The target is a bacterial protein-tyrosine-phosphatase, with this sequence: MIHVLFVCHGNICRSTMSQFVMQYLVEAQQLQDQFYIDSAATSREEIGNDVHYGTKAKLREMNIPFTHHAARQMTKKDYTDFDYLIGMDEANLRNMQRISGGDPQHKIYSLLSFAGRRDSIADPWYTGNFDATFQDVWEGCNALLETLKKEL

We start from this 74-residue minibinder: NRERERRRRLRRKVRIISRETYKEVKKSGNEEAERIFEEYVRLIQDAHEDGDTEEAYRLALELERIIEEVLANQ

Backbone model:
Amino acid sequence: MIHVLFVCHGNICRSTMSQFVMQYLVEAQQLQDQFYIDSAATSREEIGNDVHYGTKAKLREMNIPFTHHAARQMTKKDYTDFDYLIGMDEANLRNMQRISGGDPQHKIYSLLSFAGRRDSIADPWYTGNFDATFQDVWEGCNALLETLKKEL
Amino acid sequence: NRERERRRRLRRKVRIISRETYKEVKKSGNEEAERIFEEYVRLIQDAHEDGDTEEAYRLALELERIIEEVLANQ
């Protein structure tokens, strides 16, 4: 079983969107028993808050199911427990490195790096643009899933 | 308490400013404004990560002012 943790600043927009998109993709290929998928934040700003209403609206529009998720901060135990820790932007990657004590097992990745891209996923909390963020999340999660299937 | 309420109020102001500014940037199609917006979002996120909501708010106001000037000169 492969454990995947999506991480962003607040754990209400990008990382929750990624979590539910990835869950949808693994279920569509009947791989749900091979994956454990969760999400967390680098900050404490949104702890306890549910998935952002804009993220929910976008997932509904795309017919992607989701459940309640209370925002939580990534821990050093998460670094031990997860096989892949996936950030959305450079700030996420920097903070995940700090929390993990320098990523000694090389488990931290940018989501878009799996799609061969070097740019970041924009934070719709600041932009209001959930469409652009969804397109990037969709591309990244599809590429991530194709890579991880080779590990099964 | 009053400090937590103050931080929440400032965060909401940052969100409003950033979203309104982004609308103007996208409407303009101005590439310089787009780069400035992205840079300031990174600075604001760093301030929030440090727990410095006042600095984040200052940066959001600065972003708004700079974008207004850039777009007025296009």

Every structure here is computed, and every effect comes from comparing predicted interfaces rather than from measurement.

We begin by changing the binder's Arg15 to Val. This arginine, on the first helix, rests against the target's Trp125. Relative to the starting design, the substitution is predicted to disfavor complex formation. No reliable bound arrangement emerges, so we have no new contacts to inspect, but valine may be too short to reach the tryptophan ring.

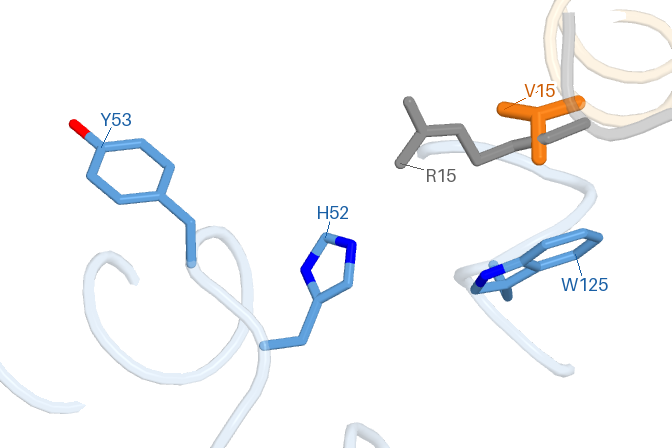
Arg15 to Val is shown near the target's His52, Tyr53 and Trp125, with the old side chain gray, the new one orange and target residues blue. Each close-up shows one of several predicted models, with close polar atoms joined by dashes; the text goes by what most predictions agree on, which may be fewer bonds.

Back on the starting binder, we change Ser18 to Asn, Tyr22 to Leu and Ile44 to Arg. Ser18 touches the target's Tyr126 and hydrogen bonds to its backbone, Ile44 meets the same residue from the second helix, and Tyr22 lies against the target's Thr127. With these substitutions, predicted affinity falls sharply. The binder's placement becomes uncertain. Disturbing several neighboring contacts may be too much, though we cannot blame any one change.

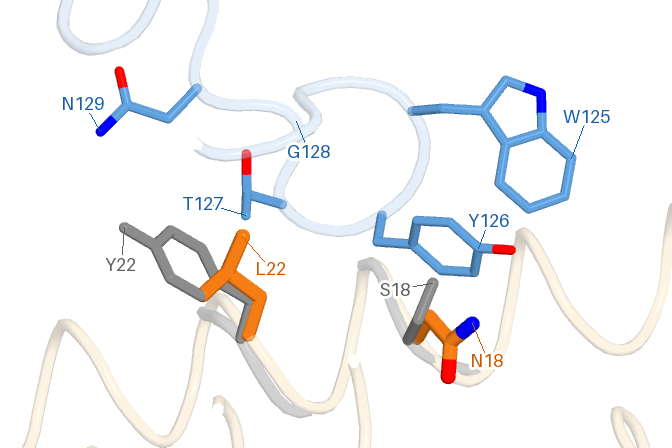
Tyr22 to Leu and Ser18 to Asn are overlaid on the earlier pose, beside the target's Trp125 through Asn129.

Next come Arg11 to His, Ser18 to Phe and His48 to Phe. The binder's Arg11 forms salt bridges with the target's Glu45 and Glu46 and leans on its Trp125, while Ser18 and His48 both hydrogen bond to the target's Tyr126. This mutant is expected to bind less avidly than the starting design. It has no well-defined position on the target. Histidine is mostly uncharged and would probably give up the salt bridges, but the three effects are entangled.

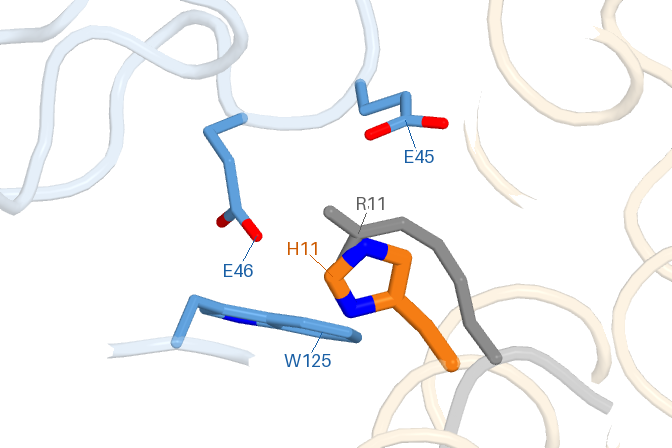
Arg11 to His is shown with the target's Glu45, Glu46 and Trp125.

Now take Val41 to Phe alone. This valine sits on the binder's second helix, against the target's Tyr126. In the prediction, the substitution appears to compromise binding severely. We get no trustworthy complex, and a plausible reading is that a phenyl ring crowds a space that valine fills comfortably.

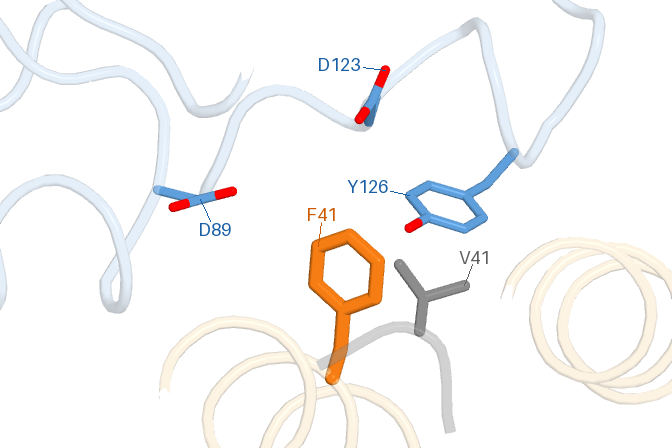
Val41 to Phe is shown among the target's Asp89, Asp123 and Tyr126.

Another design combines Arg11 to Gly, Tyr22 to Glu and Ile44 to Leu. On the target, the arginine engages Glu45, Glu46 and Trp125, the tyrosine touches Thr127, and the isoleucine touches Tyr126. Relative to the starting design, the set seems to strongly disfavor the modelled complex. Its contacts cannot be assigned. Glycine makes no salt bridges and tends to destabilize helices, although the other substitutions may contribute as much.

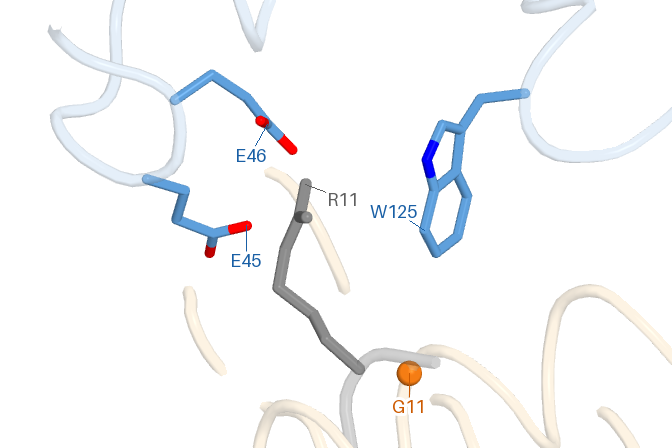
Arg11 to Gly appears beside the target's Glu45, Glu46 and Trp125.

Consider Arg15 to Met, Arg19 to Met and Val41 to Tyr. The binder's Arg15 and Val41 rest on the target's Trp125 and Tyr126, respectively. Arg19, on the first helix, hydrogen bonds to the backbone of both and touches the target's Gly128. This mutant is predicted to bind less avidly than the starting design. No clear pose results. Tyrosine at 41 could crowd the interface much as phenylalanine may have, but we cannot separate that from the loss of the arginines.

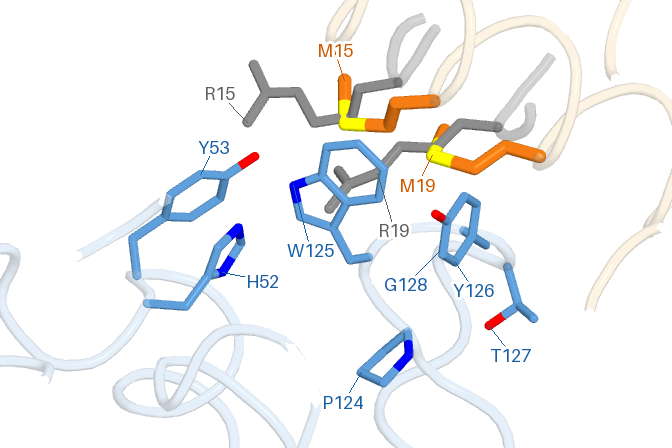
Arg19 to Met and Arg15 to Met are shown with the target's His52, Tyr53 and Pro124 through Gly128.

What about Ser18 to Phe by itself? Recall that this serine sits against the target's Tyr126 and bonds to its backbone. As modelled, the substitution appears to weaken binding. The geometry is unresolved, but phenylalanine has no hydroxyl for that bond and probably needs more room than the site offers.

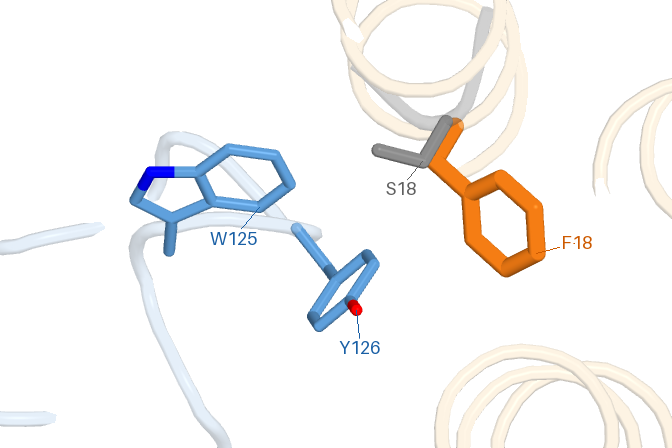
Ser18 to Phe is drawn next to the target's Trp125 and Tyr126.

We move to the binder's second helix and change Gln45 to Asp. The glutamine hydrogen bonds to the target's Asp123 and lies against its Tyr126. Compared with the starting design, this is predicted to disfavor complex formation heavily. Without a dependable structure we can only infer why: a hydrogen bond donor gives way to a negative charge, which the target's Asp123 would likely repel.

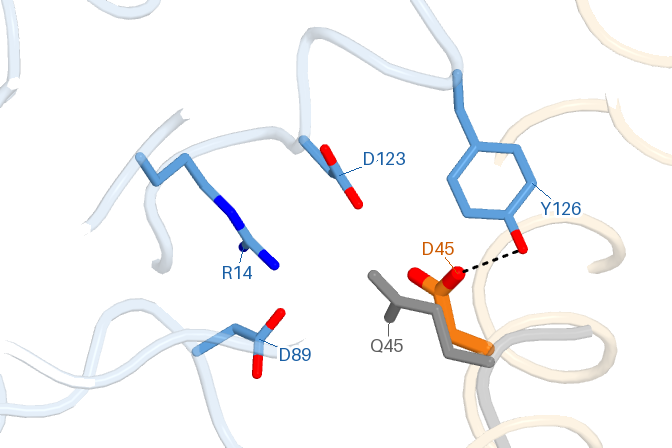
Gln45 to Asp is shown with the target's Arg14, Asp89, Asp123 and Tyr126.

At the same position we try Gln45 to Met, again replacing the side chain that meets the target's Asp123 and Tyr126. With this substitution, computed affinity stays about where it was, and we keep the starting design. Methionine loses the hydrogen bond but nestles against the target's His9 and Tyr126. This suggests that the bond is dispensable, or that the new packing makes up for it.

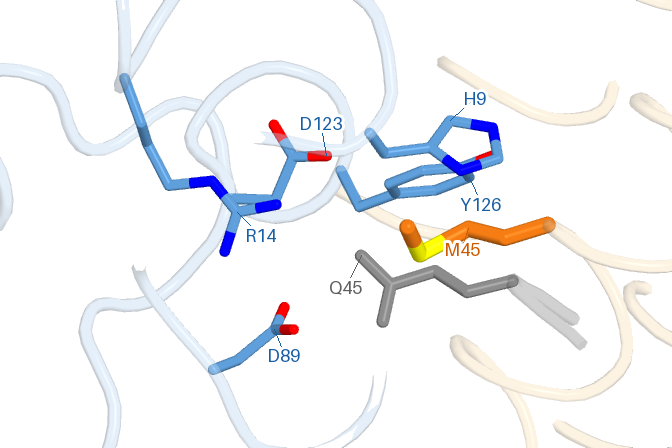
Gln45 to Met is shown with the target's His9, Arg14, Asp89, Asp123 and Tyr126.

The next design has Ser18 to Met, Val41 to Leu and Glu49 to Asn. Ser18 and Val41 both contact the target's Tyr126. The binder's Glu49, on the second helix, hydrogen bonds to the target's His9, Thr42 and Asn95 and touches its Ser43. The mutant should, by prediction, bind less avidly than the starting design. It cannot be placed with confidence. Extra bulk around the target's Tyr126, a shorter reach from binder position 49, or both could be responsible.

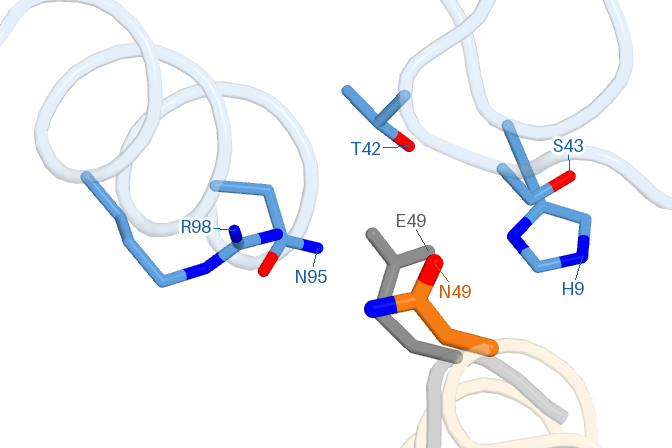
Glu49 to Asn appears among the target's His9, Thr42, Ser43, Asn95 and Arg98.

Now we combine Arg19 to Ala, Tyr22 to Gln and Asp46 to Asn. Between them, the binder's Arg19 and Tyr22 contact the target from Trp125 through Gly128, and its Asp46 forms a salt bridge with the target's Arg94. In the calculation, the combination appears to impair binding greatly. No convincing complex emerges. Asparagine cannot keep the charge pair and glutamine lacks tyrosine's broad ring, so either may matter, but neither is tested alone.

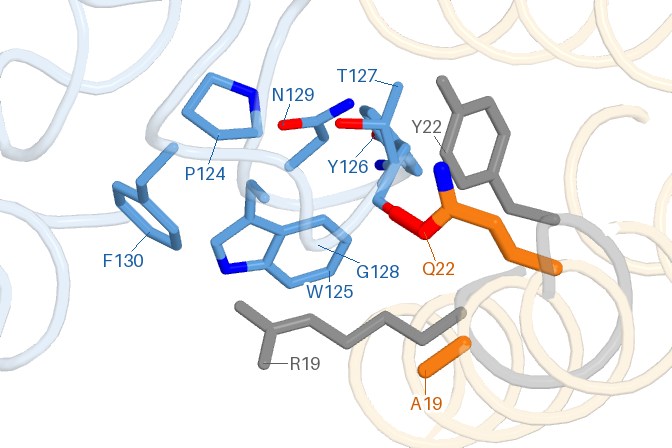
Arg19 to Ala and Tyr22 to Gln are drawn along the target's Pro124 through Phe130.

We return to the serine that bonds to the backbone of the target's Tyr126, and change Ser18 to Val. Relative to the starting design, this is expected to disfavor complex formation. The pose is again uncertain. Valine is far smaller than phenylalanine, yet both fare poorly, which hints that the hydroxyl matters or that even modest bulk is unwelcome.

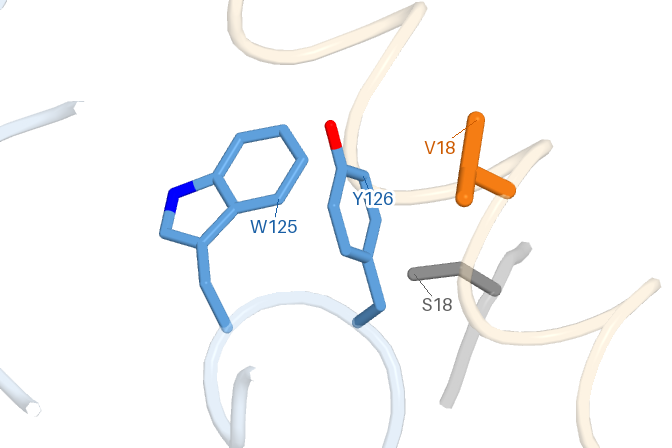
Ser18 to Val is shown beside the target's Trp125 and Tyr126.

One residue along, we change Arg19 to Val. The arginine bonds to the backbone of the target's Trp125, touches its Gly128, and shares a backbone-to-backbone hydrogen bond with its Tyr126. With this substitution, predicted affinity rises substantially, and we carry Val19 forward in the best design so far. Valine keeps the Tyr126 bond and the Gly128 contact. The binder's Arg15 takes over the bond to the Trp125 backbone and adds one to the target's Tyr53, while the binder's His48 gains one to the target's Glu45. Perhaps a compact residue at 19 frees Arg15 to settle in. If so, any similar benefit from alanine earlier was outweighed by its companion substitutions.

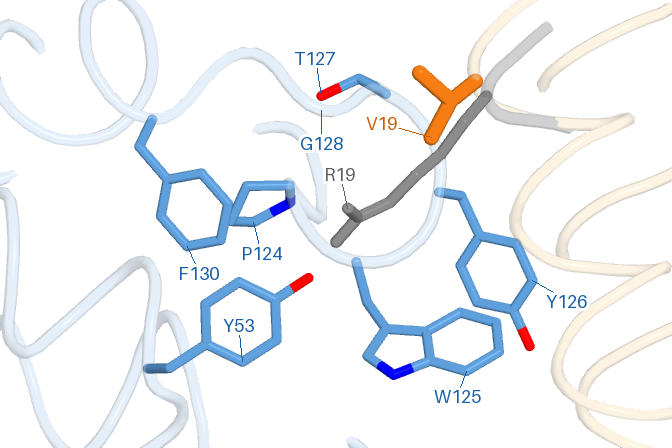
Arg19 to Val is shown with the target's Tyr53, Pro124 through Gly128, and Phe130.

Onto that design we add Ser18 to Tyr, Arg42 to Trp and His48 to Arg. Ser18 bonds to the backbone of the target's Tyr126, and Arg42 has no consistent partner on the target. His48 now hydrogen bonds to the target's Glu45 and Tyr126 and rests against its Glu45 and Trp125. This mutant is predicted to bind far less avidly than the best design so far. Its contacts are unclear. The result fits the earlier sensitivity of Ser18, though the other changes may share the blame.

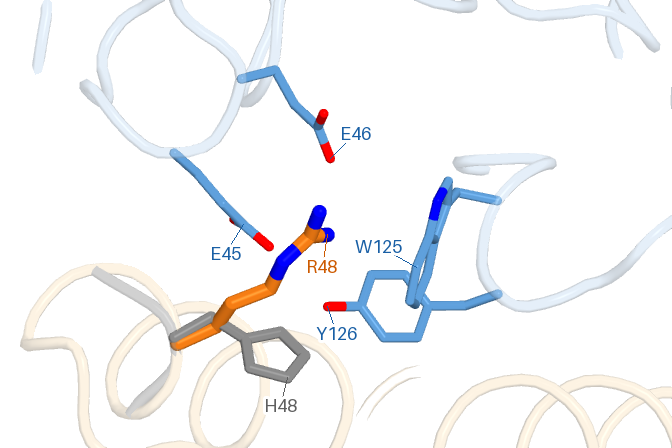
His48 to Arg is overlaid on the earlier pose, near the target's Glu45, Glu46, Trp125 and Tyr126.

Next is Tyr22 to Arg, replacing the binder's ring that lies on the target's Thr127. As computed, the substitution appears to compromise binding badly. We have no reliable pose, but a flexible, charged side chain is probably a poor replacement for a flat packing surface. Losing this tyrosine may also have hurt the designs that put leucine, glutamate or glutamine here.

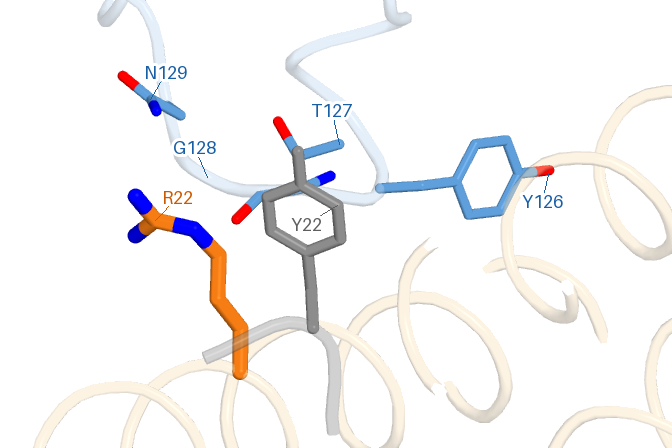
Tyr22 to Arg is drawn beside the target's Tyr126 through Asn129.

Now we change the binder's Gln45 to His. In the best design so far, this glutamine touches the target's His9 and Tyr126 and bonds to its Asp123. Relative to that design, histidine is predicted to strongly disfavor complex formation. It retains only the His9 contact. The binder's His48 also loses its bond to the target's Glu45, and its Glu49 comes away from the target's Ser43. Since methionine managed without the Asp123 bond, the likelier trouble is a rigid ring that unsettles its neighbors.

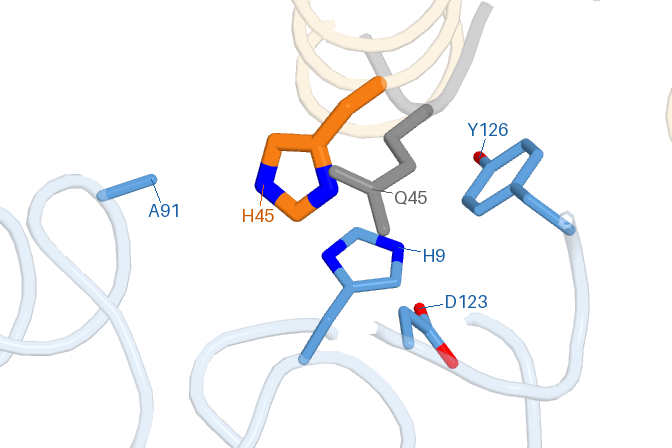
Gln45 to His is shown with the target's His9, Ala91, Asp123 and Tyr126.

Staying on the second helix, we combine Gln45 to Ala, His48 to Phe and Glu49 to Tyr. On the target, the glutamine meets His9, Asp123 and Tyr126, the histidine meets Glu45, Trp125 and Tyr126, and the glutamate by now touches only Ser43. With these substitutions, modelled affinity rises far above that of the best design so far, and we keep all three.

Ala45 only grazes the target's His9 and Tyr126, and Phe48 lies against the target's Glu45 and Trp125. Tyr49 spreads over the target's Thr42, Ser43 and Asn95, with a backbone hydrogen bond to the target's Glu45. Elsewhere, the binder's Val14 now reaches Trp125, and its Asp46 regains the salt bridge with the target's Arg94. A small residue beside two aromatic rings may let the helix seat more snugly. The credit belongs to the set, and Phe48, you will recall, also appeared in a design that fared worse.

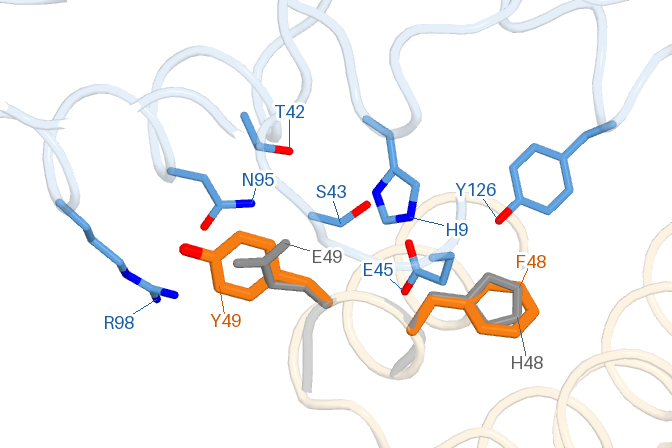
Glu49 to Tyr and His48 to Phe are shown with the old binder laid onto the new pose, near target residues including Thr42, Ser43, Glu45, Asn95 and Tyr126.

That is the best design overall, predicted to bind far better than the start and with a confidently modelled interface. It carries Arg19 to Val, Gln45 to Ala, His48 to Phe and Glu49 to Tyr, and its sequence is: NRERERRRRLRRKVRIISVETYKEVKKSGNEEAERIFEEYVRLIADAFYDGDTEEAYRLALELERIIEEVLANQ

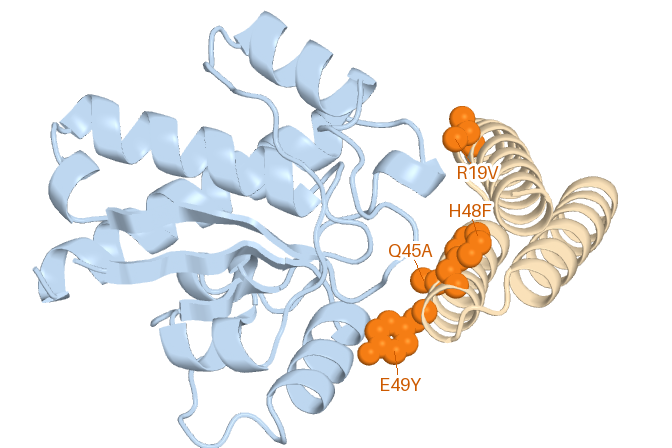
The whole final complex is shown with the target pale blue, the binder pale orange and the side chains that differ from the start as orange spheres.

So what does this target want from a binder? The predictions favor close packing around its Trp125 and Tyr126. The binder's Arg11, Val14, Arg15 and Phe48 surround the tryptophan, while its Ser18, Phe37, Val41 and Ile44 surround the tyrosine. Single substitutions support a long arginine at binder position 15, a small hydrogen-bonding serine at 18, compact valines at 19 and 41, and a tyrosine ring at 22. Alanine at 45 with aromatics at 48 and 49 is favored as a group. The binder's Arg11 and Asp46 pair with the target's Glu46 and Arg94, respectively, though neither was changed alone.

The predictions argue against shortening the binder's Arg15 to valine, putting larger or nonpolar side chains at 18, trading the ring at 22 for a charge, placing an aromatic at 41, or using aspartate or histidine at 45.